Researcher: The target is TsaE, a tRNA threonylcarbamoyladenosine biosynthesis protein from Bacteroidota: MPDPGLRQHNLHIFTKADLPQAAADFLSFIGQKKIILFEGEMAAGKTTFIKAICAQKGVREPVSSPSFSLVNEYETANGELIYHFDFYRINEEAEALDMGALEYFSSGNLCLIEWPSKVVNLLPDEGVEVRIETGDTEEARIISMRVYDGGNDGEEQRV

The starting nanobody, numbered sequentially rather than by an antibody scheme, is: QVQLVESGGGLVQPGGSLRLSCVASGFEGVWILGSSTGWFRQAPGKEREGLSRIEFGGRGTTSYSDSVKGRFTISRDNAKNTVYLQMNSLKPEDTAVYYCARKVITVRGGEVPIYWGQGTQVTVSS

This is the structural model for those sequences.
């Protein structure tokens, strides 16, 4: 049987000039996956990378991290929608439920989610995790990406 | 490196209840999703037995062995990095050292190591 295995990839940013190509490589990696989880410390560059992703898809409007609305909506050059979430400020998952997070996650549109650990129980079973870490210099970043497929990872422990 | 510490064990009479806690730390270099925490026990002279498991992420799927289904409940508090085992209707046969274990996925290399706590004694006796 084919190994359902994890698919992982790393991108290296040495300067901000690398961001456009990194965003293109990221979009190639995720393929048709719609749920994208952005992990990393404050100021690690999550929103900066999301800006680069949105630019790569032809978003013309300003891209910034949502505040009290929890979600921003952007339109791509093709008229597709991107939902950009930031759950930093929530205290409980009910707040995300109240703003309709499950409907956004099931919409079929690209969901770029900052601080996904705040809503772990609401996250879909399939998507891509992205970890952004600082590198050796002030501008350097390491962007690690992993496809997750939900429940397959846990079944081997049952036996 | 991931570290797990169990607590909440002790002496209890048959029919009683205990809640075990498994506090996890040291998550540098591991993914948030795709991990799981399980409870296990080992009684003197017996093989280690898996009791329950909870996935971290998604819908938080749980599973139970037949020996504890209906009496034990696994749960988690993500804010405290803690997984619990609520044990009700305890029997002398439940006497054992109880362990938690966590399976994680490394960010670099994609390895899937398992980390174990040191265990907590549960004794069910009149």
């Amino acid at each position: 049987m084919p190994d359902p295995g994890l698919r992982q990839h790393n991108l290296h940013i040495f300067t901000k000039a690398d961001l456009p190509q990194a965003a293109a490589d990221f979009l190639s990696f995720i393929g048709q996956k719609k749920i994208i989880l952005f992990e990393g410390e404050m100021a690690a560059g999550k929103t900066t990378f999301i800006k680069a992703i949105c630019a790569q898809k032809g978003v013309r409007e300003p891209v910034s991290s949502p505040s009290f609305s929890l979600v921003n909506e952007y339109e791509t050059a093709n008229g597709e929608l991107i939902y950009h979430f930031d759950f930093y400020r929530i205290n409980e998952e009910a707040e995300a439920l109240d703003m309709g997070a499950l409907e956004y996650f099931s919409s079929g549109n690209l969901c770029l989610i900052e601080w996904p650990s705040k809503v772990v129980n609401l996250l879909p079973d399939e998507g891509v995790e992205v970890r952004i870490e600082t590198g050796d210099t002030e501008e350097a970043r390491i962007i690690s990406m992993r496809v997750y497929d939900g429940g397959n990872d846990g079944e081997e422990q049952r036996v | 490196q991931v570290q797990l510490v169990e607590s909440g064990g002790g002496l209890v009479q048959p029919g009683g209840s205990l809640r075990l806690s498994c506090v996890a730390s040291g998550f540098e270099g591991v993914w948030i999703l795709g991990s799981s925490t399980g409870w296990f026990r080992q009684a003197p002279g017996k093989e280690r037995e898996g009791l329950s498991r909870i996935e971290f992420g998604g819908r938080g799927t749980t599973s139970y062995s037949d020996s504890v289904k209906g009496r034990f409940t696994i749960s988690r508090d993500n804010a405290k990095n803690t997984v619990y085992l609520q044990m009700n209707s305890l029997k002398p046969e439940d006497t054992a050292v109880y362990y938690c274990a966590r399976k994680v996925i490394t960010v670099r290399g994609g390895e899937v190591p398992i980390y174990w706590g040191q265990g907590t004694q549960v004794t069910v006796s009149s």

Where does it sit?

Modeller: Mainly against the target's strands. In the binder's CDR1, Trp31 lies across target residues Glu129 to Arg131 and Ser144 to Arg146, while its neighbours make backbone hydrogen bonds to Glu129 and Arg131. CDR2 reaches target Val120 and Asp125, and CDR3 meets Arg131, Glu133 and Arg146. All structures and substitution effects here are inferred from structure prediction, not measured.

Researcher: How do L33I and V112T affect recognition of the target?

Modeller: Predicted recognition improves, making this candidate the parent for further substitutions. Binder Ile33 keeps leucine's contacts with target Leu37, Glu129 and Tyr148 and adds a backbone hydrogen bond to Arg146, although binder Ile105 loses its packing there. CDR3 position 112 makes no lasting contact either way. Neither substitution can be credited alone.

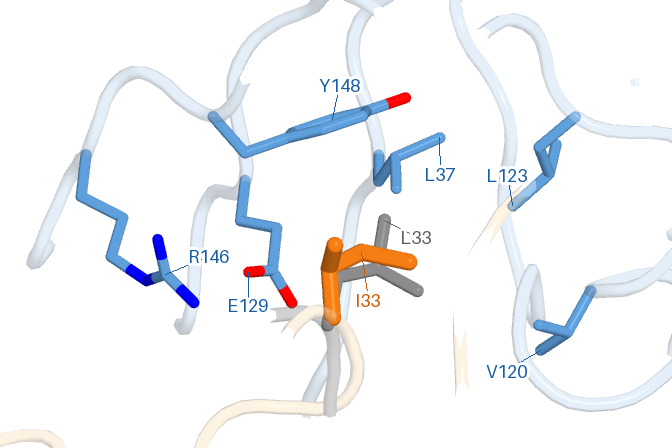
L33I, old side chain gray and new orange, with target residues including Leu37, Glu129 and Tyr148 in blue. Dashes in these pictures mark polar contacts in a single prediction; the discussion ignores those that don't recur across predictions.

Researcher: Do I32T and R53N make the binder stick better?

Modeller: No, predicted binding stays roughly level, so the parent stands. Binder Thr32 trades packing against target Glu39 and Ser117 for a hydrogen bond to Glu39, perhaps an even exchange. In CDR2, the shorter Asn53 only grazes target Val159, and Arg59 loses its salt bridge to target Asp125.

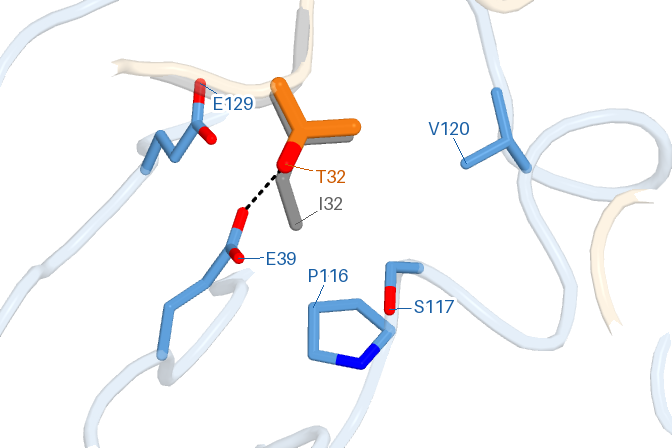
I32T beside target Glu39, Ser117 and Glu129.

Researcher: Do I33F and F56I leave binding unchanged?

Modeller: Yes, essentially unchanged in the prediction, and the parent stays. The binder's larger Phe33 keeps the old contacts and also reaches target Leu123, while CDR2 position 56 skims target Val120 with either side chain.

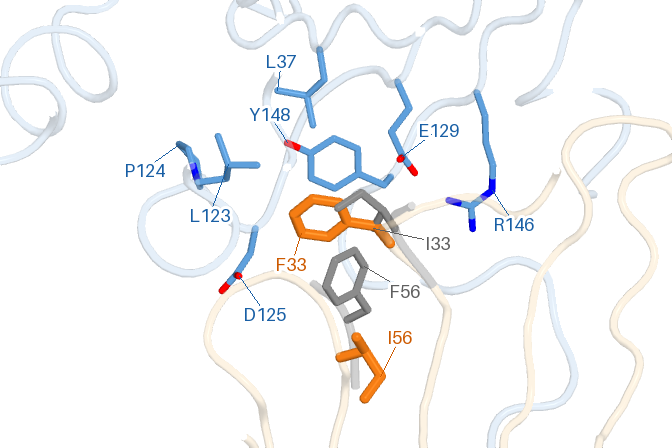
I33F and F56I near target Leu37, Leu123 and Tyr148.

Researcher: Tell me if K103G with V107P compromises binding.

Modeller: Yes, predicted binding is severely compromised, with no reliable placement. In the parent's CDR3, Val107 rests against target Arg131, while Lys103 has no stable partner. Proline restricts a backbone and glycine loosens it, so either might distort the loop.

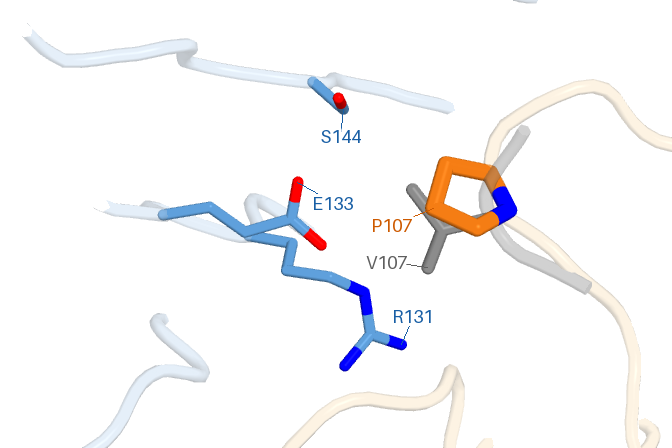
V107P near target Arg131, Glu133 and Ser144.

Researcher: Which way does affinity move with F56L and V107Q?

Modeller: Sharply downward in the prediction, which finds no convincing pose. Binder Phe56 only brushed target Val120, so I suspect the loss of Val107's compact, nonpolar contact with target Arg131, though that substitution is not isolated.

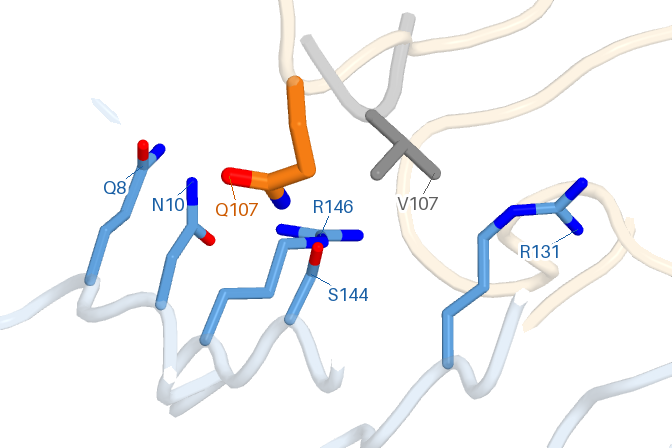
V107Q near target Arg131, Ser144 and Arg146.

Researcher: Could E28R and I32K cost the binder some grip?

Modeller: Yes, the modelled grip loosens greatly, leaving the pose uncertain. Replacing binder Glu28 might ease repulsion from target Glu41, but Lys32 puts a long, charged side chain where isoleucine fitted against target Glu39 and Ser117. Nearby acids do not guarantee that positive charges help.

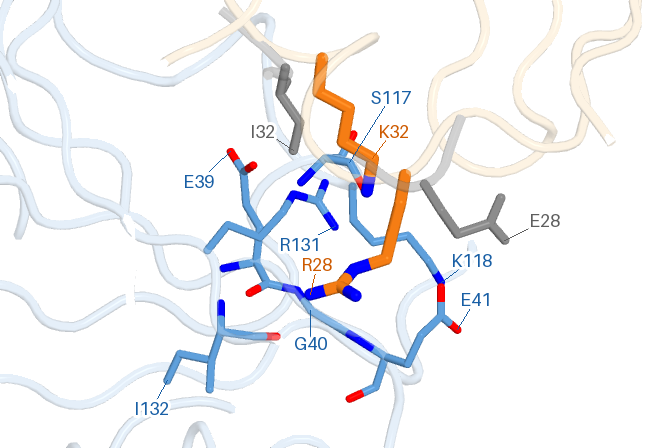
I32K and E28R overlaid on the parent's pose, near target Glu39, Glu41 and Ser117.

Researcher: What do E55R and G58Y do to recognition?

Modeller: Predicted recognition improves, and this becomes the parent. In CDR2, Gly58 scarcely touched the target, whereas Tyr58 lies against target Asp125, Tyr148, Gly150 and Asp153, hydrogen bonding to the last. Binder Arg55 brushes Asp153 where glutamate had no steady contact. A polar ring and a positive charge plausibly suit this acidic patch.

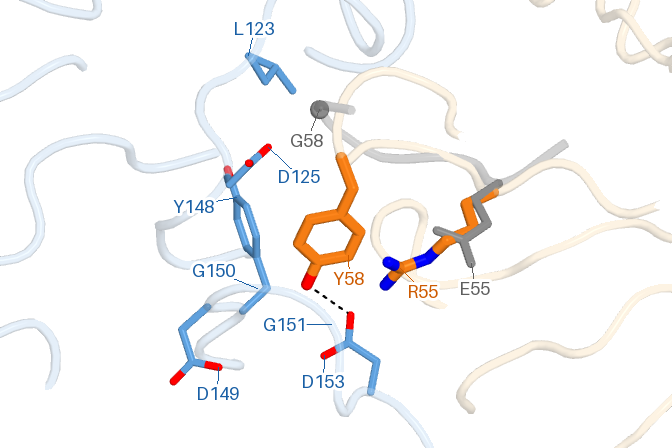
G58Y and E55R beside target Asp125, Tyr148 and Asp153.

Researcher: Does the binder stick better with I32T and G110Y?

Modeller: No, predicted binding is much worse, without a dependable pose. Binder Thr32 was tolerated in an earlier pairing, which casts suspicion on CDR3 position 110. Glycine there just grazed target Gln8, and tyrosine may be too bulky or inflexible.

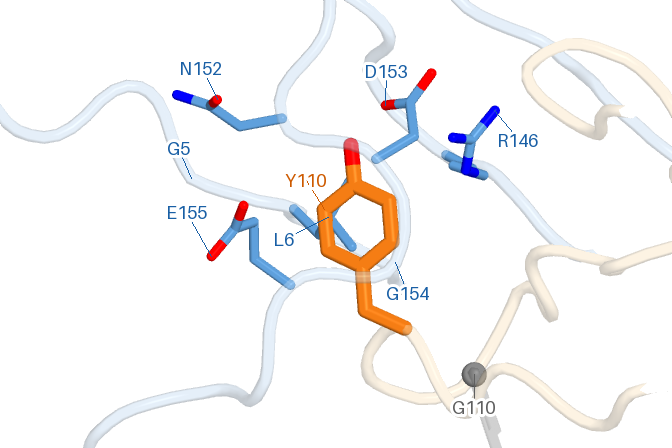
G110Y overlaid on the parent's pose, near target Leu6, Arg146 and Asp153.

Researcher: Is binding unchanged by I33F with I105V?

Modeller: No, computed binding goes down. Binder Phe33 again reaches target Leu123. In CDR3, the smaller Val105 still skims target Arg146 but no longer Asp153, and framework Arg76 loses its hydrogen bond to target Asn121. These differences do not clearly explain the decline.

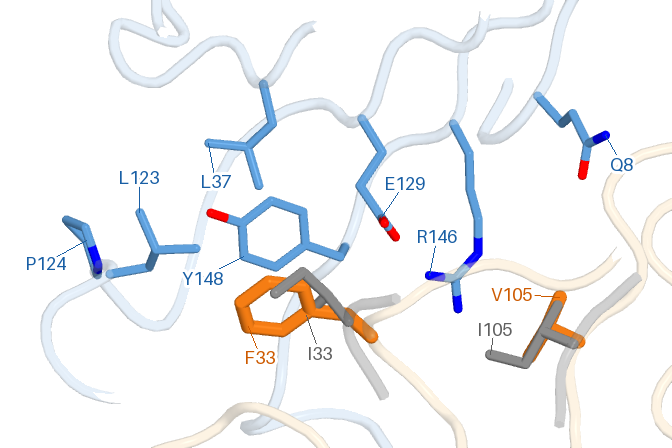
I33F and I105V near target Leu37, Leu123 and Arg146.

Researcher: Do Y58V and T112Q compromise binding?

Modeller: Yes, in the prediction they do. Of tyrosine's target partners, binder Val58 retains only Asp125, while position 112 still makes no steady contact. Valine is probably too short to span the patch, and new contacts from framework Asn78 apparently do not compensate.

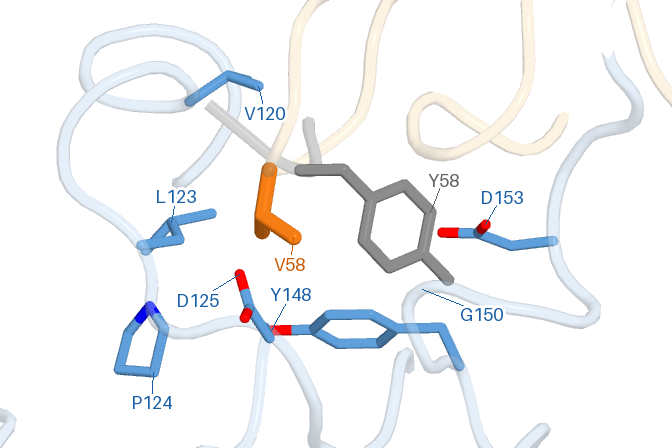
Y58V near target Asp125, Tyr148 and Asp153.

Researcher: Where does affinity go with G29R and Y58H?

Modeller: Predicted affinity moves downward. Binder Arg29 gains a salt bridge to target Glu133, but its neighbours Glu28 and Val30 lose their backbone hydrogen bonds to target Arg131. Binder His58 retains packing only against target Gly150. Those losses seem to outweigh the new charge pair.

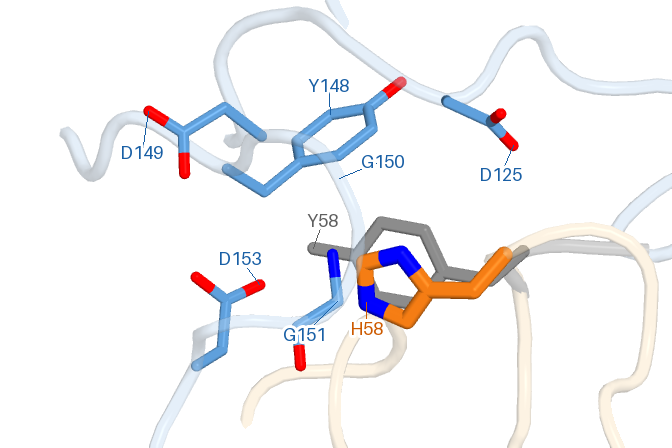
Y58H near target Tyr148, Gly150 and Asp153.

Researcher: Could I33L and F56I loosen the grip?

Modeller: No, the modelled grip tightens, and this candidate becomes the parent. The binder's restored Leu33 keeps the same packing partners but gives up the backbone bond to target Arg146, and Ile56 only grazes target Val120. Elsewhere, binder Tyr58 gains contact with target Asp149, and binder Ile105 settles against Arg146 again. Since the opposite change at 33 also featured in an improvement, the benefit may depend on the surrounding loops.

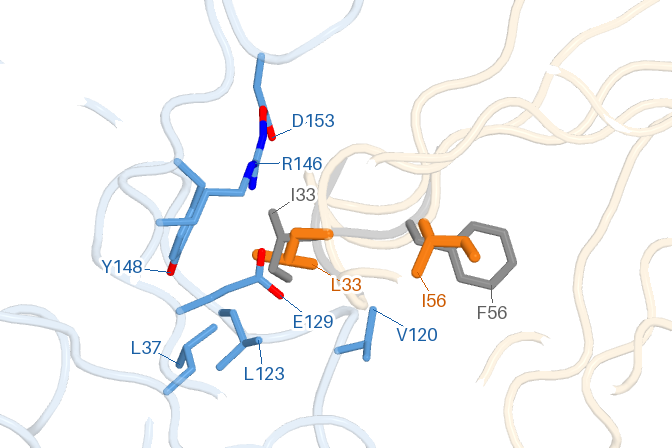
I33L and F56I near target Leu37, Val120 and Arg146.

Researcher: How does recognition respond to L33K and I105D?

Modeller: Predicted recognition suffers badly, and no trustworthy pose emerges. Binder Leu33 nestled against target Leu37 and Tyr148, and binder Ile105 against target Arg146. Both become charged, and shedding their water probably costs more than any salt bridge would repay.

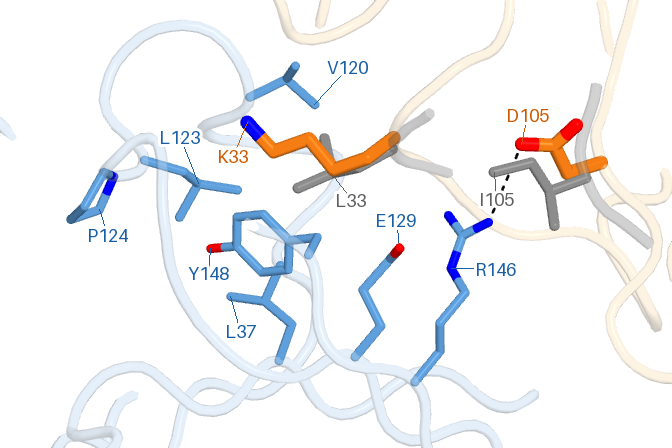
L33K and I105D near target Leu37, Arg146 and Tyr148.

Researcher: Do R55E and Y58G improve sticking?

Modeller: No, predicted binding is far worse. Binder Arg55 hydrogen bonded to the backbone of target Gly150, whereas Glu55 faces a like charge in target Asp153. Binder Gly58 makes a backbone bond to target Tyr148 but loses all the ring's packing. The pose shifts, and binder Ile32 loses its packing too.

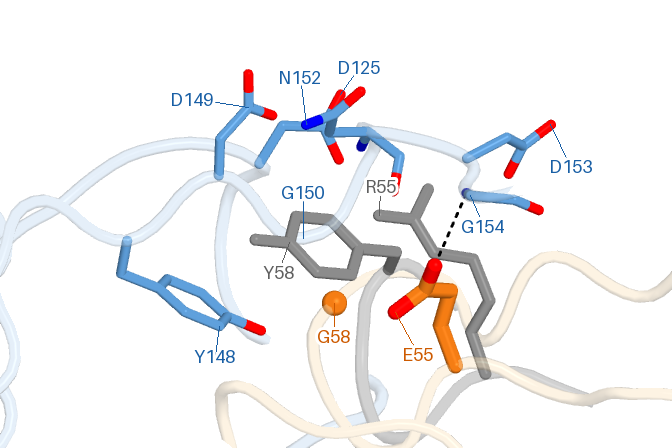
Y58G and R55E near target Tyr148, Gly150 and Asp153.

Researcher: Do W31Y and G57L leave binding as it is?

Modeller: No, computed binding falls steeply, with no credible placement. Tyrosine may not cover the broad strand surface under binder Trp31. Alternatively, leucine may crowd CDR2, where Gly57 lightly touched target Val120.

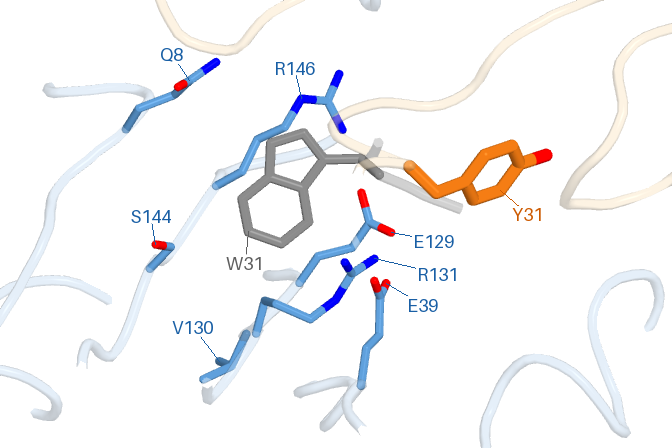
W31Y overlaid on the parent's pose, near target Glu129, Arg131 and Arg146.

Researcher: Tell me whether G34R with Y58H compromises binding.

Modeller: Yes, heavily, according to a prediction that cannot settle on a pose. Binder Gly34 made a backbone hydrogen bond to target Asp153, and arginine may not fit there. Binder His58 could weaken the same patch, having covered less of it before.

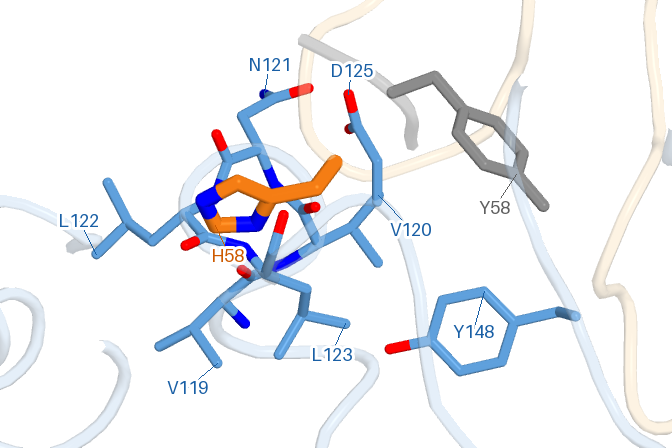
Y58H overlaid on the parent's pose, near target Val120, Asp125 and Tyr148.

Researcher: In which direction do R53Y and G57V move affinity?

Modeller: Downward, as modelled. Binder Tyr53 engages target Glu156, Arg158 and Val159, in a tail that arginine only brushed. Binder Val57 grazes target Gly150 instead of Val120, and neighbouring Tyr58 loses its packing against target Tyr148 and its hydrogen bond to Asp153. The tail contacts seem a poor exchange.

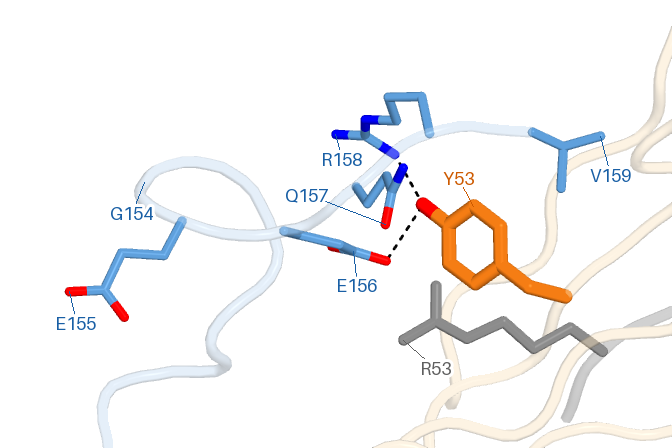
R53Y beside target Glu156, Arg158 and Val159.

Researcher: Might R55N and Y58A cost some grip?

Modeller: Yes, the predicted grip loosens greatly. Binder Asn55 lacks arginine's bond to target Gly150, and Ala58 merely skims the surface around target Val120 and Leu123. In CDR1, Leu33 also leaves target Leu37, suggesting that the longer CDR2 side chains help seat both loops.

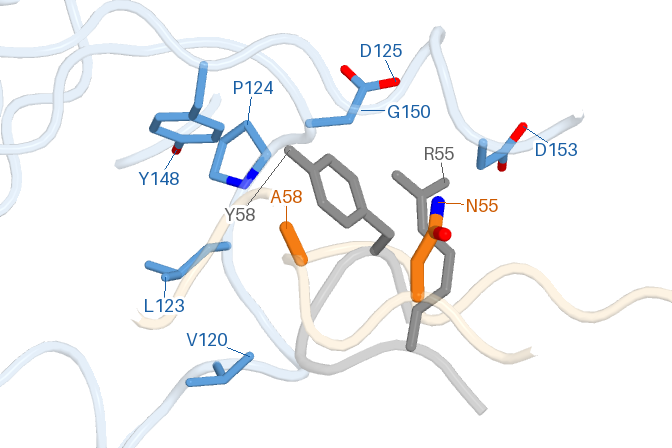
Y58A and R55N near target Leu123, Gly150 and Asp153.

Researcher: Which candidate is best overall?

Modeller: The one carrying E55R, F56I, G58Y and V112T, with Leu33 restored: QVQLVESGGGLVQPGGSLRLSCVASGFEGVWILGSSTGWFRQAPGKEREGLSRIRIGYRGTTSYSDSVKGRFTISRDNAKNTVYLQMNSLKPEDTAVYYCARKVITVRGGETPIYWGQGTQVTVSS

Its predicted binding is far better than the starting design's, with moderate confidence in the interface.

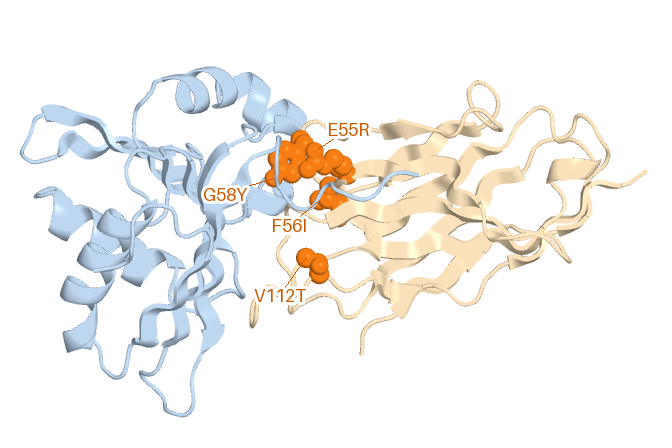
The final complex, target pale blue and binder pale orange, with side chains that differ from the start as orange spheres.

Researcher: What does this target want from a binder?

Modeller: The predictions favor a CDR1 whose backbone bonds to target Glu129 and Arg131, with broad Trp31, isoleucine at 32 and leucine or isoleucine at 33. In CDR2, they favor positive Arg55 together with aromatic, hydrogen-bonding Tyr58, facing the acidic patch around target Asp125 and Asp153. In CDR3, they favor nonpolar Ile105 and Val107 against target Arg146 and Arg131.

They argue against charges at binder positions 32, 33 and 105, smaller residues at 58, and bulk replacing the glycines at 29, 34, 57 and 110. Because the substitutions come in pairs, each single-position preference remains an inference.